Fitting a minibinder to L-rhamnose mutarotase

A binder for this site on L-rhamnose mutarotase, from Eubacteriales, had to cover nonpolar side chains that lay among charged ones. Burying nonpolar surface is generally favorable, but stripping water from a nearby charge is costly unless a polar partner takes its place. All structures and binding effects described here were computed, not measured, and may be mistaken.

Target sequence: MRKYLCVIEIKPECRDEYIGIHNNPWREMLEAIRDAGYTNEALFYYKDQSIIYLECPDDTTHEECDARLRATDICKKWDVTVCPWFAAEPVMCEKIFDLNQQLEGELRAD

Starting binder, 63 residues: LEGLSREEKVRVMMEWFKERSPEMLEAMKEVVEEQGGSPDLFADILERLYEYFKRFPNSKGWH

Modelled complex:
């Protein structure tokens, strides 16, 4: 399972709108995320940041899943709605540690 | 866009989006239509997205 973290700065005045849309998100958007190949997604909010954890199968990547998702009409409508709330562009974090990868990969020199 | 009328601003911003992402411009029209189709609502959404993507031209949005 590949693991990713994205951080988005949210305009402070848009906090409640941003959080609120994720309480009852569009069903079609949820289906599009799964159909794009993501096996899990969870959002955390800290200060003025949306922190987005993603999982996809080892046979694909976030970049491939994201490209499939962005090709859908529903994702474009979602972006129209939420992007005005962003204070800066989304940033993908560098993963610096993975316990299961370390425990499984001890016998492999990568 | 300083000094332009509201109509001129909308025209400039629409042309900018037509060049870069006509699909995003269509999505804006759909979102506005679903919320009642107000010309003022369309102009507000267009301006906010224009400001965002002008500042962050490589941004693809996020889900």
């Amino acid at each position: 399972m590949r693991k990713y973290l994205c951080v988005i700065e949210i305009k402070p005045e848009c906090r409640d709108e941003y959080i609120g849309i994720h309480n009852n998100p569009w069903r079609e958007m949820l289906e599009a995320i799964r159909d794009a190949g993501y096996t899990n997604e969870a959002l955390f909010y800290y200060k003025d940041q949306s922190i987005i954890y993603l999982e996809c199968p080892d046979d694909t990547t976030h970049e491939e899943c994201d490209a499939r998702l962005r090709a859908t009409d529903i994702c474009k409508k979602w972006d129209v709605t939420v992007c005005p709330w962003f204070a800066a562009e989304p940033v993908m974090c560098e993963k610096i540690f993975d316990l299961n990868q370390q425990l499984e990969g001890e016998l492999r020199a990568d | 866009l300083e000094g332009l009328s509201r109509e001129e601003k909308v025209r400039v911003m629409m042309e900018w989006f037509k060049e870069r992402s006509p699909e995003m411009l269509e999505a804006m029209k759909e979102v506005v239509e679903e919320q009642g189709g107000s010309p003022d609502l369309f102009a507000d959404i267009l301006e906010r997205l224009y400001e965002y993507f002008k500042r962050f031209p490589n941004s693809k949005g996020w889900h």

The binder's second and third helices lay against a helical stretch of the target that included Lys76, Lys77, Val80 and Pro84. Its terminal loop reached toward the target's strand residues Cys6, Ile8 and Ile52. Each variant was made from the best design so far, called the parent, and compared with it.

The A27S/R55E variant changed both of those helices. Ala27, in the second, had rested against target Lys76 and Lys77, while Arg55, in the third, had only grazed target Ala87. The pair was predicted to leave the binder far less able to bind. No reliable bound structure emerged, so the loss could not be assigned to either the added hydroxyl or the reversed charge.

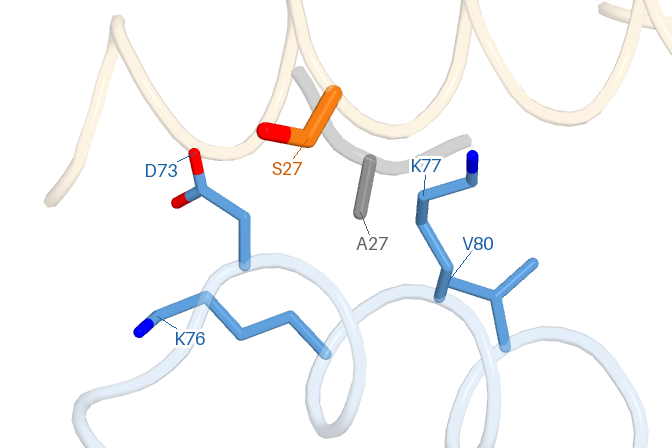
A27S overlaid on the parent's pose, with the old side chain gray, the new one orange, and target Asp73, Lys76, Lys77 and Val80 blue. Throughout, dashed lines are the polar contacts of just the one model drawn; the text follows the consensus of the predictions, so the two can differ.

W62G removed a large side chain from the terminal loop. Trp62 had contacted a mostly nonpolar pocket, including target Cys6, Ile8, Ile52, Phe86 and Pro90, and made a backbone hydrogen bond to target Asp79. Predicted affinity improved, and this variant became the parent. Gly62 gave up the packing but made backbone hydrogen bonds to target Arg70 and Asp79, while binder His63 gained one to target His22. Tryptophan may have fitted only at the cost of strain, which flexible glycine relieved.

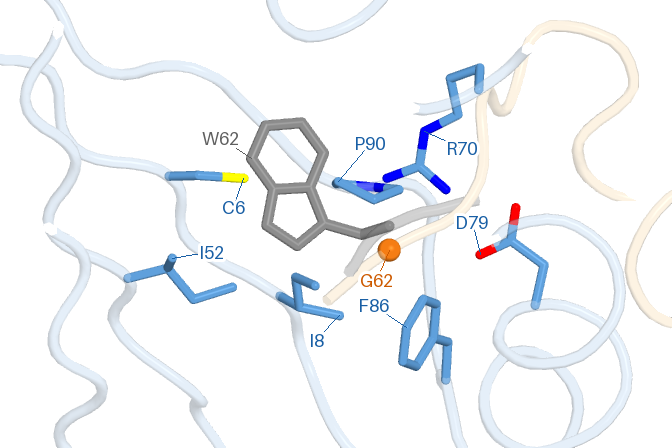
W62G, with target residues including Cys6, Ile8, Ile52, Arg70 and Asp79.

M24K put a charge in the second helix, where Met24 had lightly brushed target Lys76, Asp79 and Val80. Versus the parent, it was modelled to bind worse, and it was dropped. Lys24 settled against target Val80, but binder Glu30, Val31 and Phe56 lost contact with target Lys77, Val80 and Ala87, respectively. Other contacts formed, so the cause was uncertain, though a positive charge near target Lys76 may have been awkward in this parent.

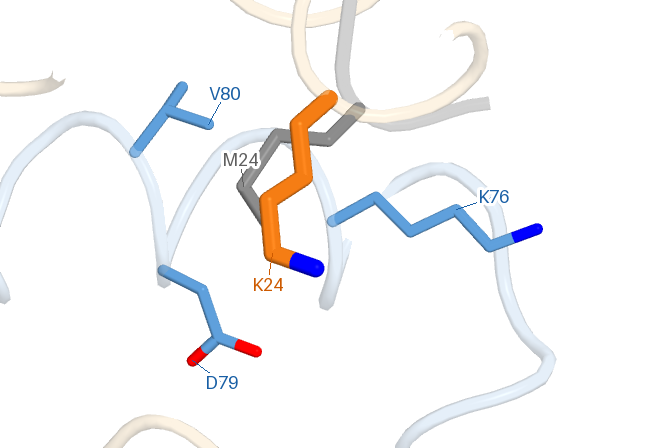
M24K beside target Lys76, Asp79 and Val80.

In L49E/K60L, the third helix lost Leu49, which had covered target Val80 and Pro84, and the loop lost Lys60, which had made a backbone hydrogen bond to target Arg70. Computed affinity sank far below the parent's. The model could not place this variant with confidence. A carboxylate facing nonpolar surface was a plausible liability, but this comparison alone could not separate the mutations.

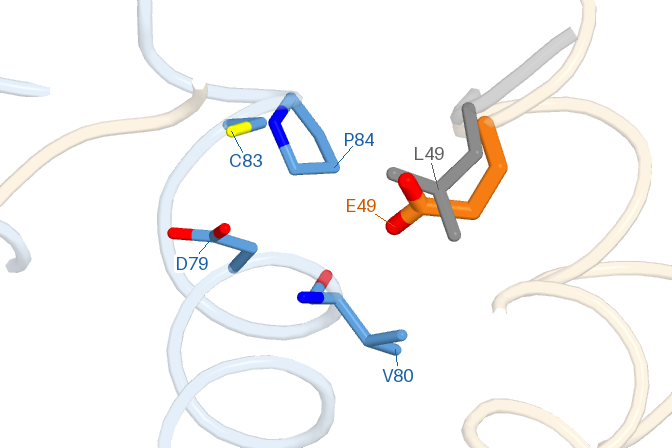
L49E with target Asp79, Val80, Cys83 and Pro84.

A27W/R48W placed tryptophans at Ala27, which had sat against target Lys76 and Lys77, and at third-helix Arg48, which had leaned on target Pro84. After these mutations, expected affinity was much lower, and the binding geometry was uncertain. Alanine often sits where helices approach closely, so crowding at position 27 was a reasonable guess, although replacing the arginine could also have mattered.

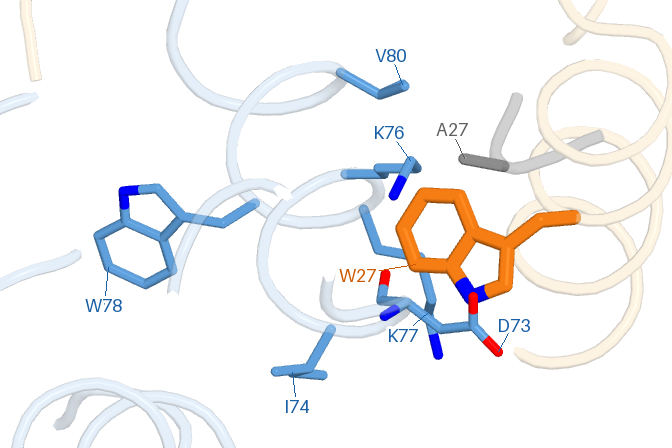
A27W overlaid on the parent's pose, with target residues including Lys76, Lys77 and Val80.

E34D shortened an acidic side chain in the second helix that had formed a salt bridge with target Lys77. In the prediction, it seemed to matter little for binding, and the parent was kept. Asp34 made the same salt bridge, perhaps because the long, flexible lysine could accommodate a partner shorter by one methylene group.

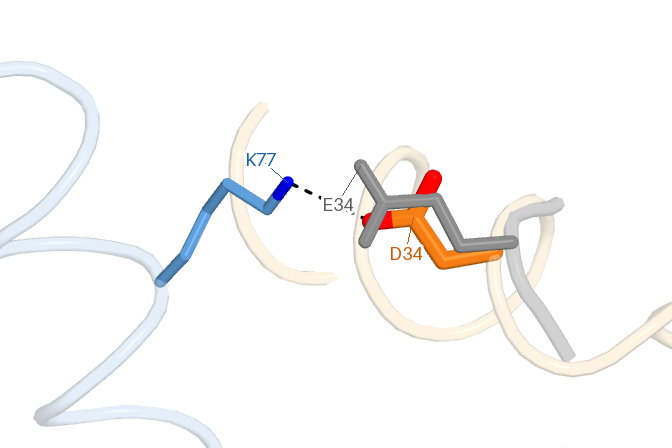
E34D beside target Lys77.

E23W exchanged another second-helix acid, which had lain against target Lys76, for a bulky aromatic residue. The variant was predicted to be less able to bind and was set aside. Its contacts could not be established. Glutamate may have offered a favorable charge near the lysine even without a salt bridge, or tryptophan may have been too large.

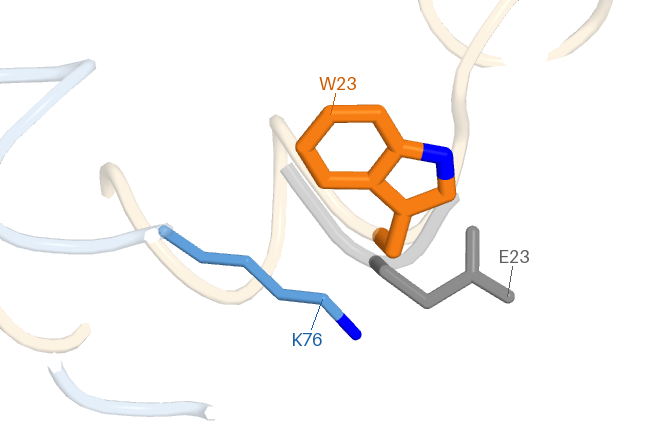
E23W beside target Lys76.

W16Y swapped aromatic residues in the first helix, where Trp16 had no persistent contact with the target. Predicted affinity was essentially unaltered, and tryptophan stayed. Tyr16 made no lasting contact either, consistent with a conservative change away from the interface.

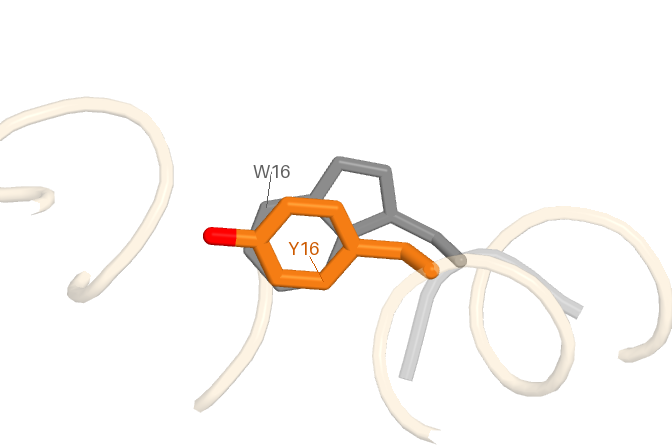
W16Y, with no target residue close enough to be drawn.

L49E was then made alone, replacing the leucine over target Val80 and Pro84. Against the parent, it was computed to bind worse. Glu49 still touched both residues, but binder Gly62 lost its backbone hydrogen bond to target Arg70. Partly burying a charge probably cost more than the packing returned. The decline was smaller than for L49E/K60L, suggesting that K60L had done additional harm in that pair.

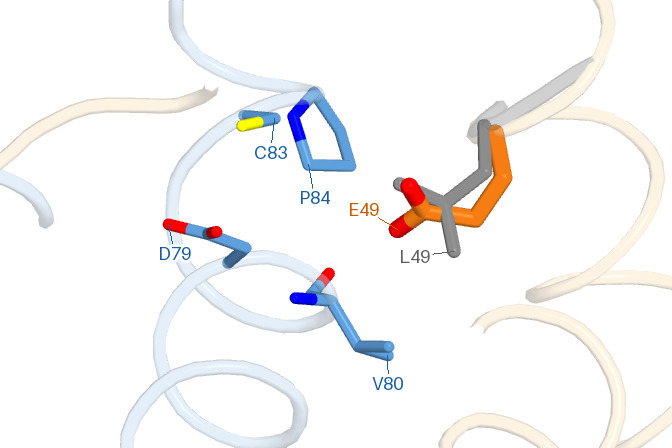
L49E among target Asp79, Val80, Cys83 and Pro84.

F56A/K60H altered the loop, where Phe56 had spread across target Ala87, Ala88 and Glu89, and Lys60 had its backbone hydrogen bond to target Arg70. Modelled affinity fell far below the parent's, with no dependable structure to inspect. Alanine could hardly have covered the same surface as a phenyl ring, but the histidine's share of the loss was unknown.

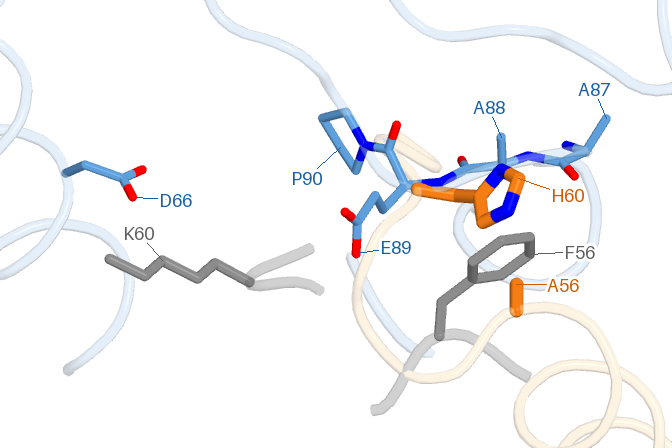
F56A/K60H overlaid on the parent's pose, with target Asp66, Ala87, Ala88, Glu89 and Pro90.

L49P put proline in place of the leucine that contacted target Val80 and Pro84. After this mutation, predicted affinity was much lower, and no convincing complex was obtained. Proline lacks the amide hydrogen needed for helical hydrogen bonding, so it may have distorted the third helix as well as removing leucine's packing.

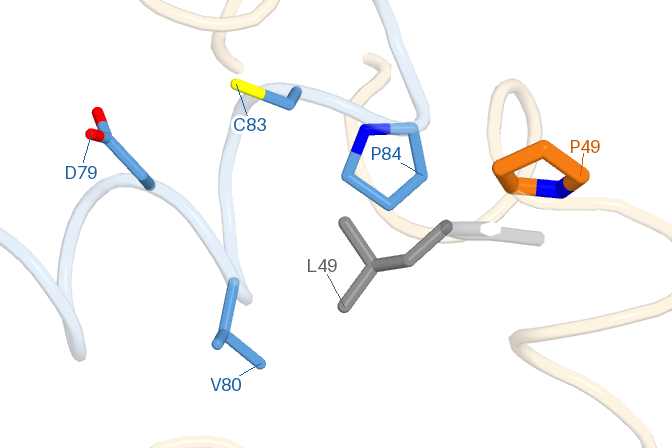
L49P overlaid on the parent's pose, with target Asp79, Val80, Cys83 and Pro84.

L49Y/G62S enlarged both Leu49, on target Val80 and Pro84, and Gly62, whose backbone had bonded to target Arg70 and Asp79. In the calculations, the combination seemed to hurt binding badly. The binder's placement was unresolved. Tyrosine might have crowded the helical contact, or serine might have brought an unsatisfied hydroxyl to the nonpolar pocket, but neither was tested alone.

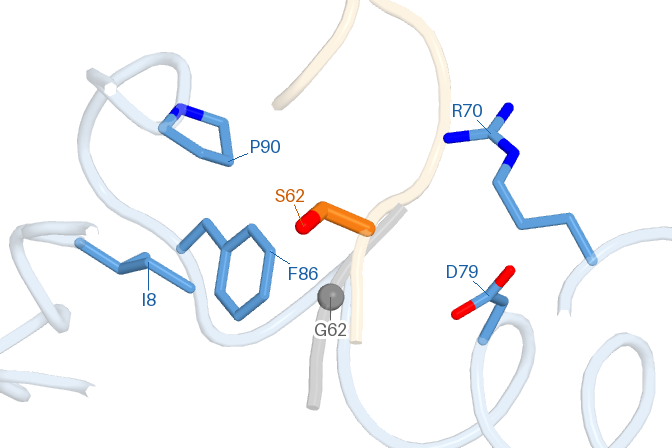
G62S with target Ile8, Arg70, Asp79, Phe86 and Pro90.

R48M/E51D changed the third helix at Arg48, which had touched target Pro84, and Glu51, which had no regular target partner. The variant was expected to be far less able to bind, and it gave no trustworthy contacts to explain why. Losing the positive charge and introducing aspartate, a poorer helix former than glutamate, were both possible causes.

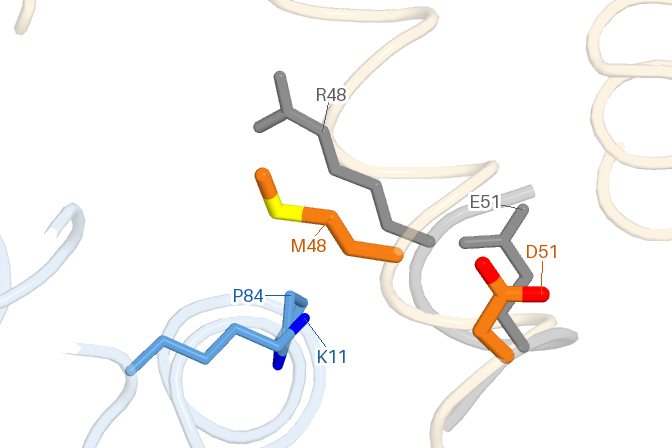
R48M/E51D with target Lys11 and Pro84.

I45R replaced a third-helix isoleucine that had only skimmed target Val80. Predicted affinity improved, and the mutation joined W62G in the parent. Arg45 itself held no stable contact, but binder Ala27 now reached target Val80, and binder Phe53 reached target Cys83. The benefit therefore looked indirect, perhaps because a side chain comfortable in water let the helices settle differently.

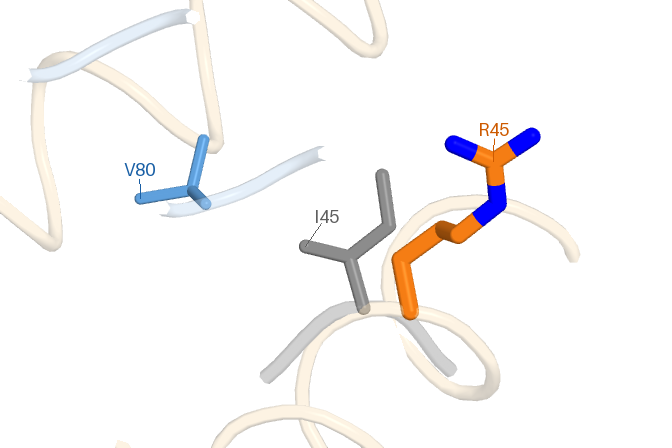
I45R near target Val80.

S59R lengthened a loop residue that had made glancing contact with target Glu89 and Pro90. Versus the new parent, it was predicted to bind about equally well and was not retained. Arg59 lay against both residues and formed a salt bridge with target Asp79, but also approached positively charged target Arg70. Some hydrogen bonds appeared elsewhere and others disappeared, so gains and costs may have cancelled.

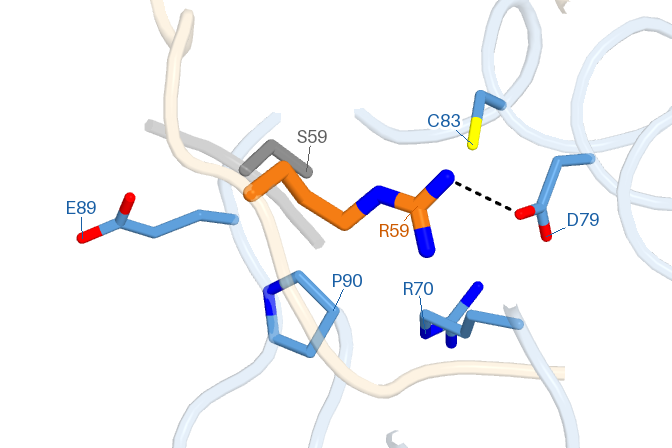
S59R with target Arg70, Asp79, Cys83, Glu89 and Pro90.

Y52M/K60E removed the third-helix ring that had rested on target Cys83 and Phe86, and reversed the charge of Lys60, whose backbone had bonded to target Arg70. Expected affinity dropped far below the parent's. No bound arrangement was well supported. Lost aromatic packing and altered loop charge were both plausible causes, and the pair could not distinguish them.

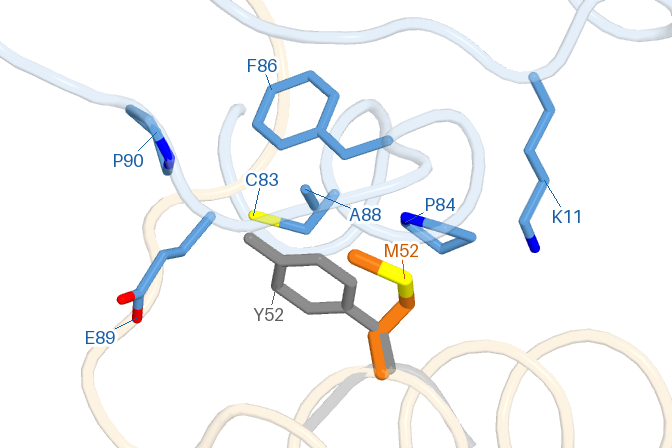
Y52M overlaid on the parent's pose, with target residues including Cys83, Pro84 and Phe86.

S59W put a large ring where serine had scarcely met target Glu89 and Pro90. After this mutation, computed affinity was lower, and serine stayed. Trp59 packed against both residues with no contacts lost elsewhere, so the contacts did not explain the decline.

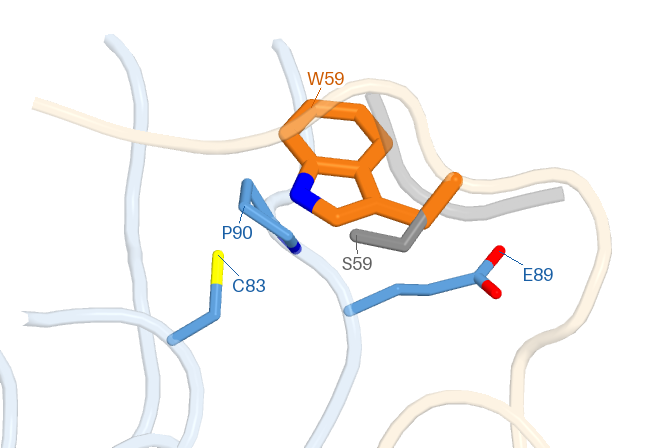
S59W with target Cys83, Glu89 and Pro90.

M28L/G62I changed second-helix Met28, which had contacted target Val80, and loop Gly62, which in this parent made a backbone hydrogen bond to target Asp79. In the model, the pair seemed to help binding, and both mutations were carried forward. Leu28 stayed on Val80, while Ile62 fitted against target Cys6, Ile8, Ile52 and Pro90. Binder His63 gained packing with target Ile33, Tyr38 and Leu69, although binder Lys60 lost its backbone hydrogen bond. Isoleucine may have filled the pocket without the strain suspected for tryptophan, but Leu28 could have contributed too.

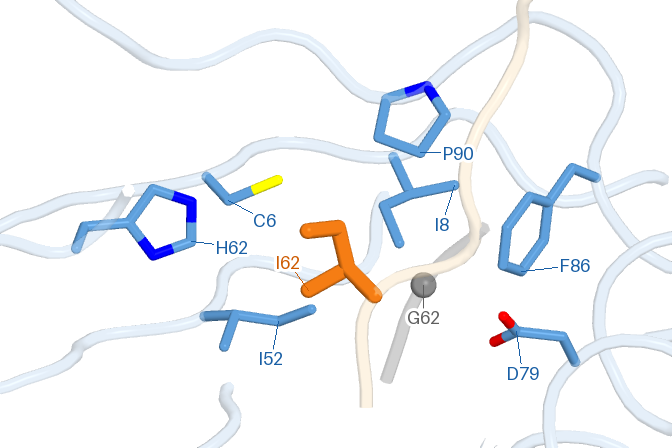
G62I with target residues including Cys6, Ile8, Ile52 and Pro90.

M24K/F53Y replaced Met24, by now resting on target Val80, and added a hydroxyl to third-helix Phe53, which had touched target Cys83. The variant was predicted to be better able to bind and became the parent. Lys24 and Tyr53 kept the same partners, leaving the gain unexplained by contacts. Because M24K alone had been unfavorable earlier, either Tyr53 outweighed its cost or the changed surroundings suited lysine better.

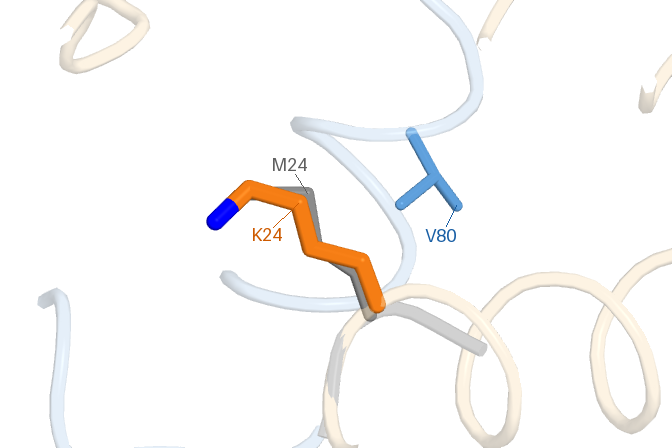
M24K beside target Val80.

That variant was the best overall and was predicted to bind far better than the starting design, from which it differed by M24K/M28L/I45R/F53Y/W62I.

Final binder sequence: LEGLSREEKVRVMMEWFKERSPEKLEALKEVVEEQGGSPDLFADRLERLYEYYKRFPNSKGIH

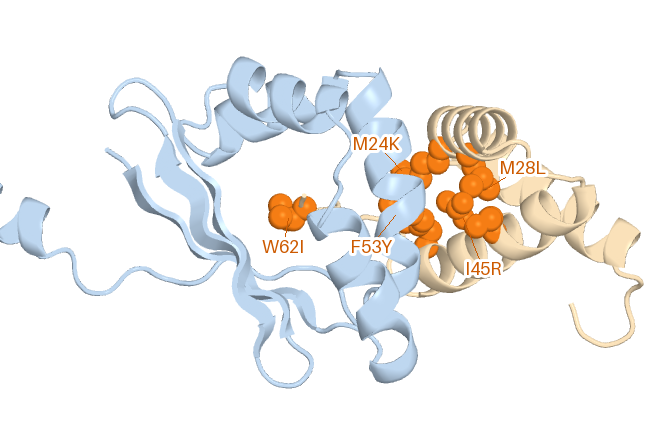
The final complex, with the target pale blue, the binder pale orange, and side chains that differ from the start as orange spheres.

Taken together, the predictions favored nonpolar cover for target Val80, Cys83 and Pro84, supplied by binder Leu28, Leu49, Tyr52 and Tyr53, with a small Ala27 alongside and Phe56 over target Ala88 and Glu89. Leucine at position 49 had the most direct support, since the others changed only in pairs. In the loop, the favored design placed a medium-sized hydrophobic residue, Ile62, against the target's strands, while His63 hydrogen-bonded to target His22, Glu41 and Trp78.

Around that center, the predictions favored complementary polar residues. In the final model, binder Glu30 and Glu34 paired with target Lys77, binder Arg48 paired with target Glu17, and binder Arg45 hydrogen-bonded to target Thr81. Either acid served at binder position 34. The predictions argued against glutamate or proline at position 49 and tryptophan at 23, 59 or 62, and, less directly, advised caution in replacing the binder's Ala27, Arg48, Tyr52, Phe56 or Lys60.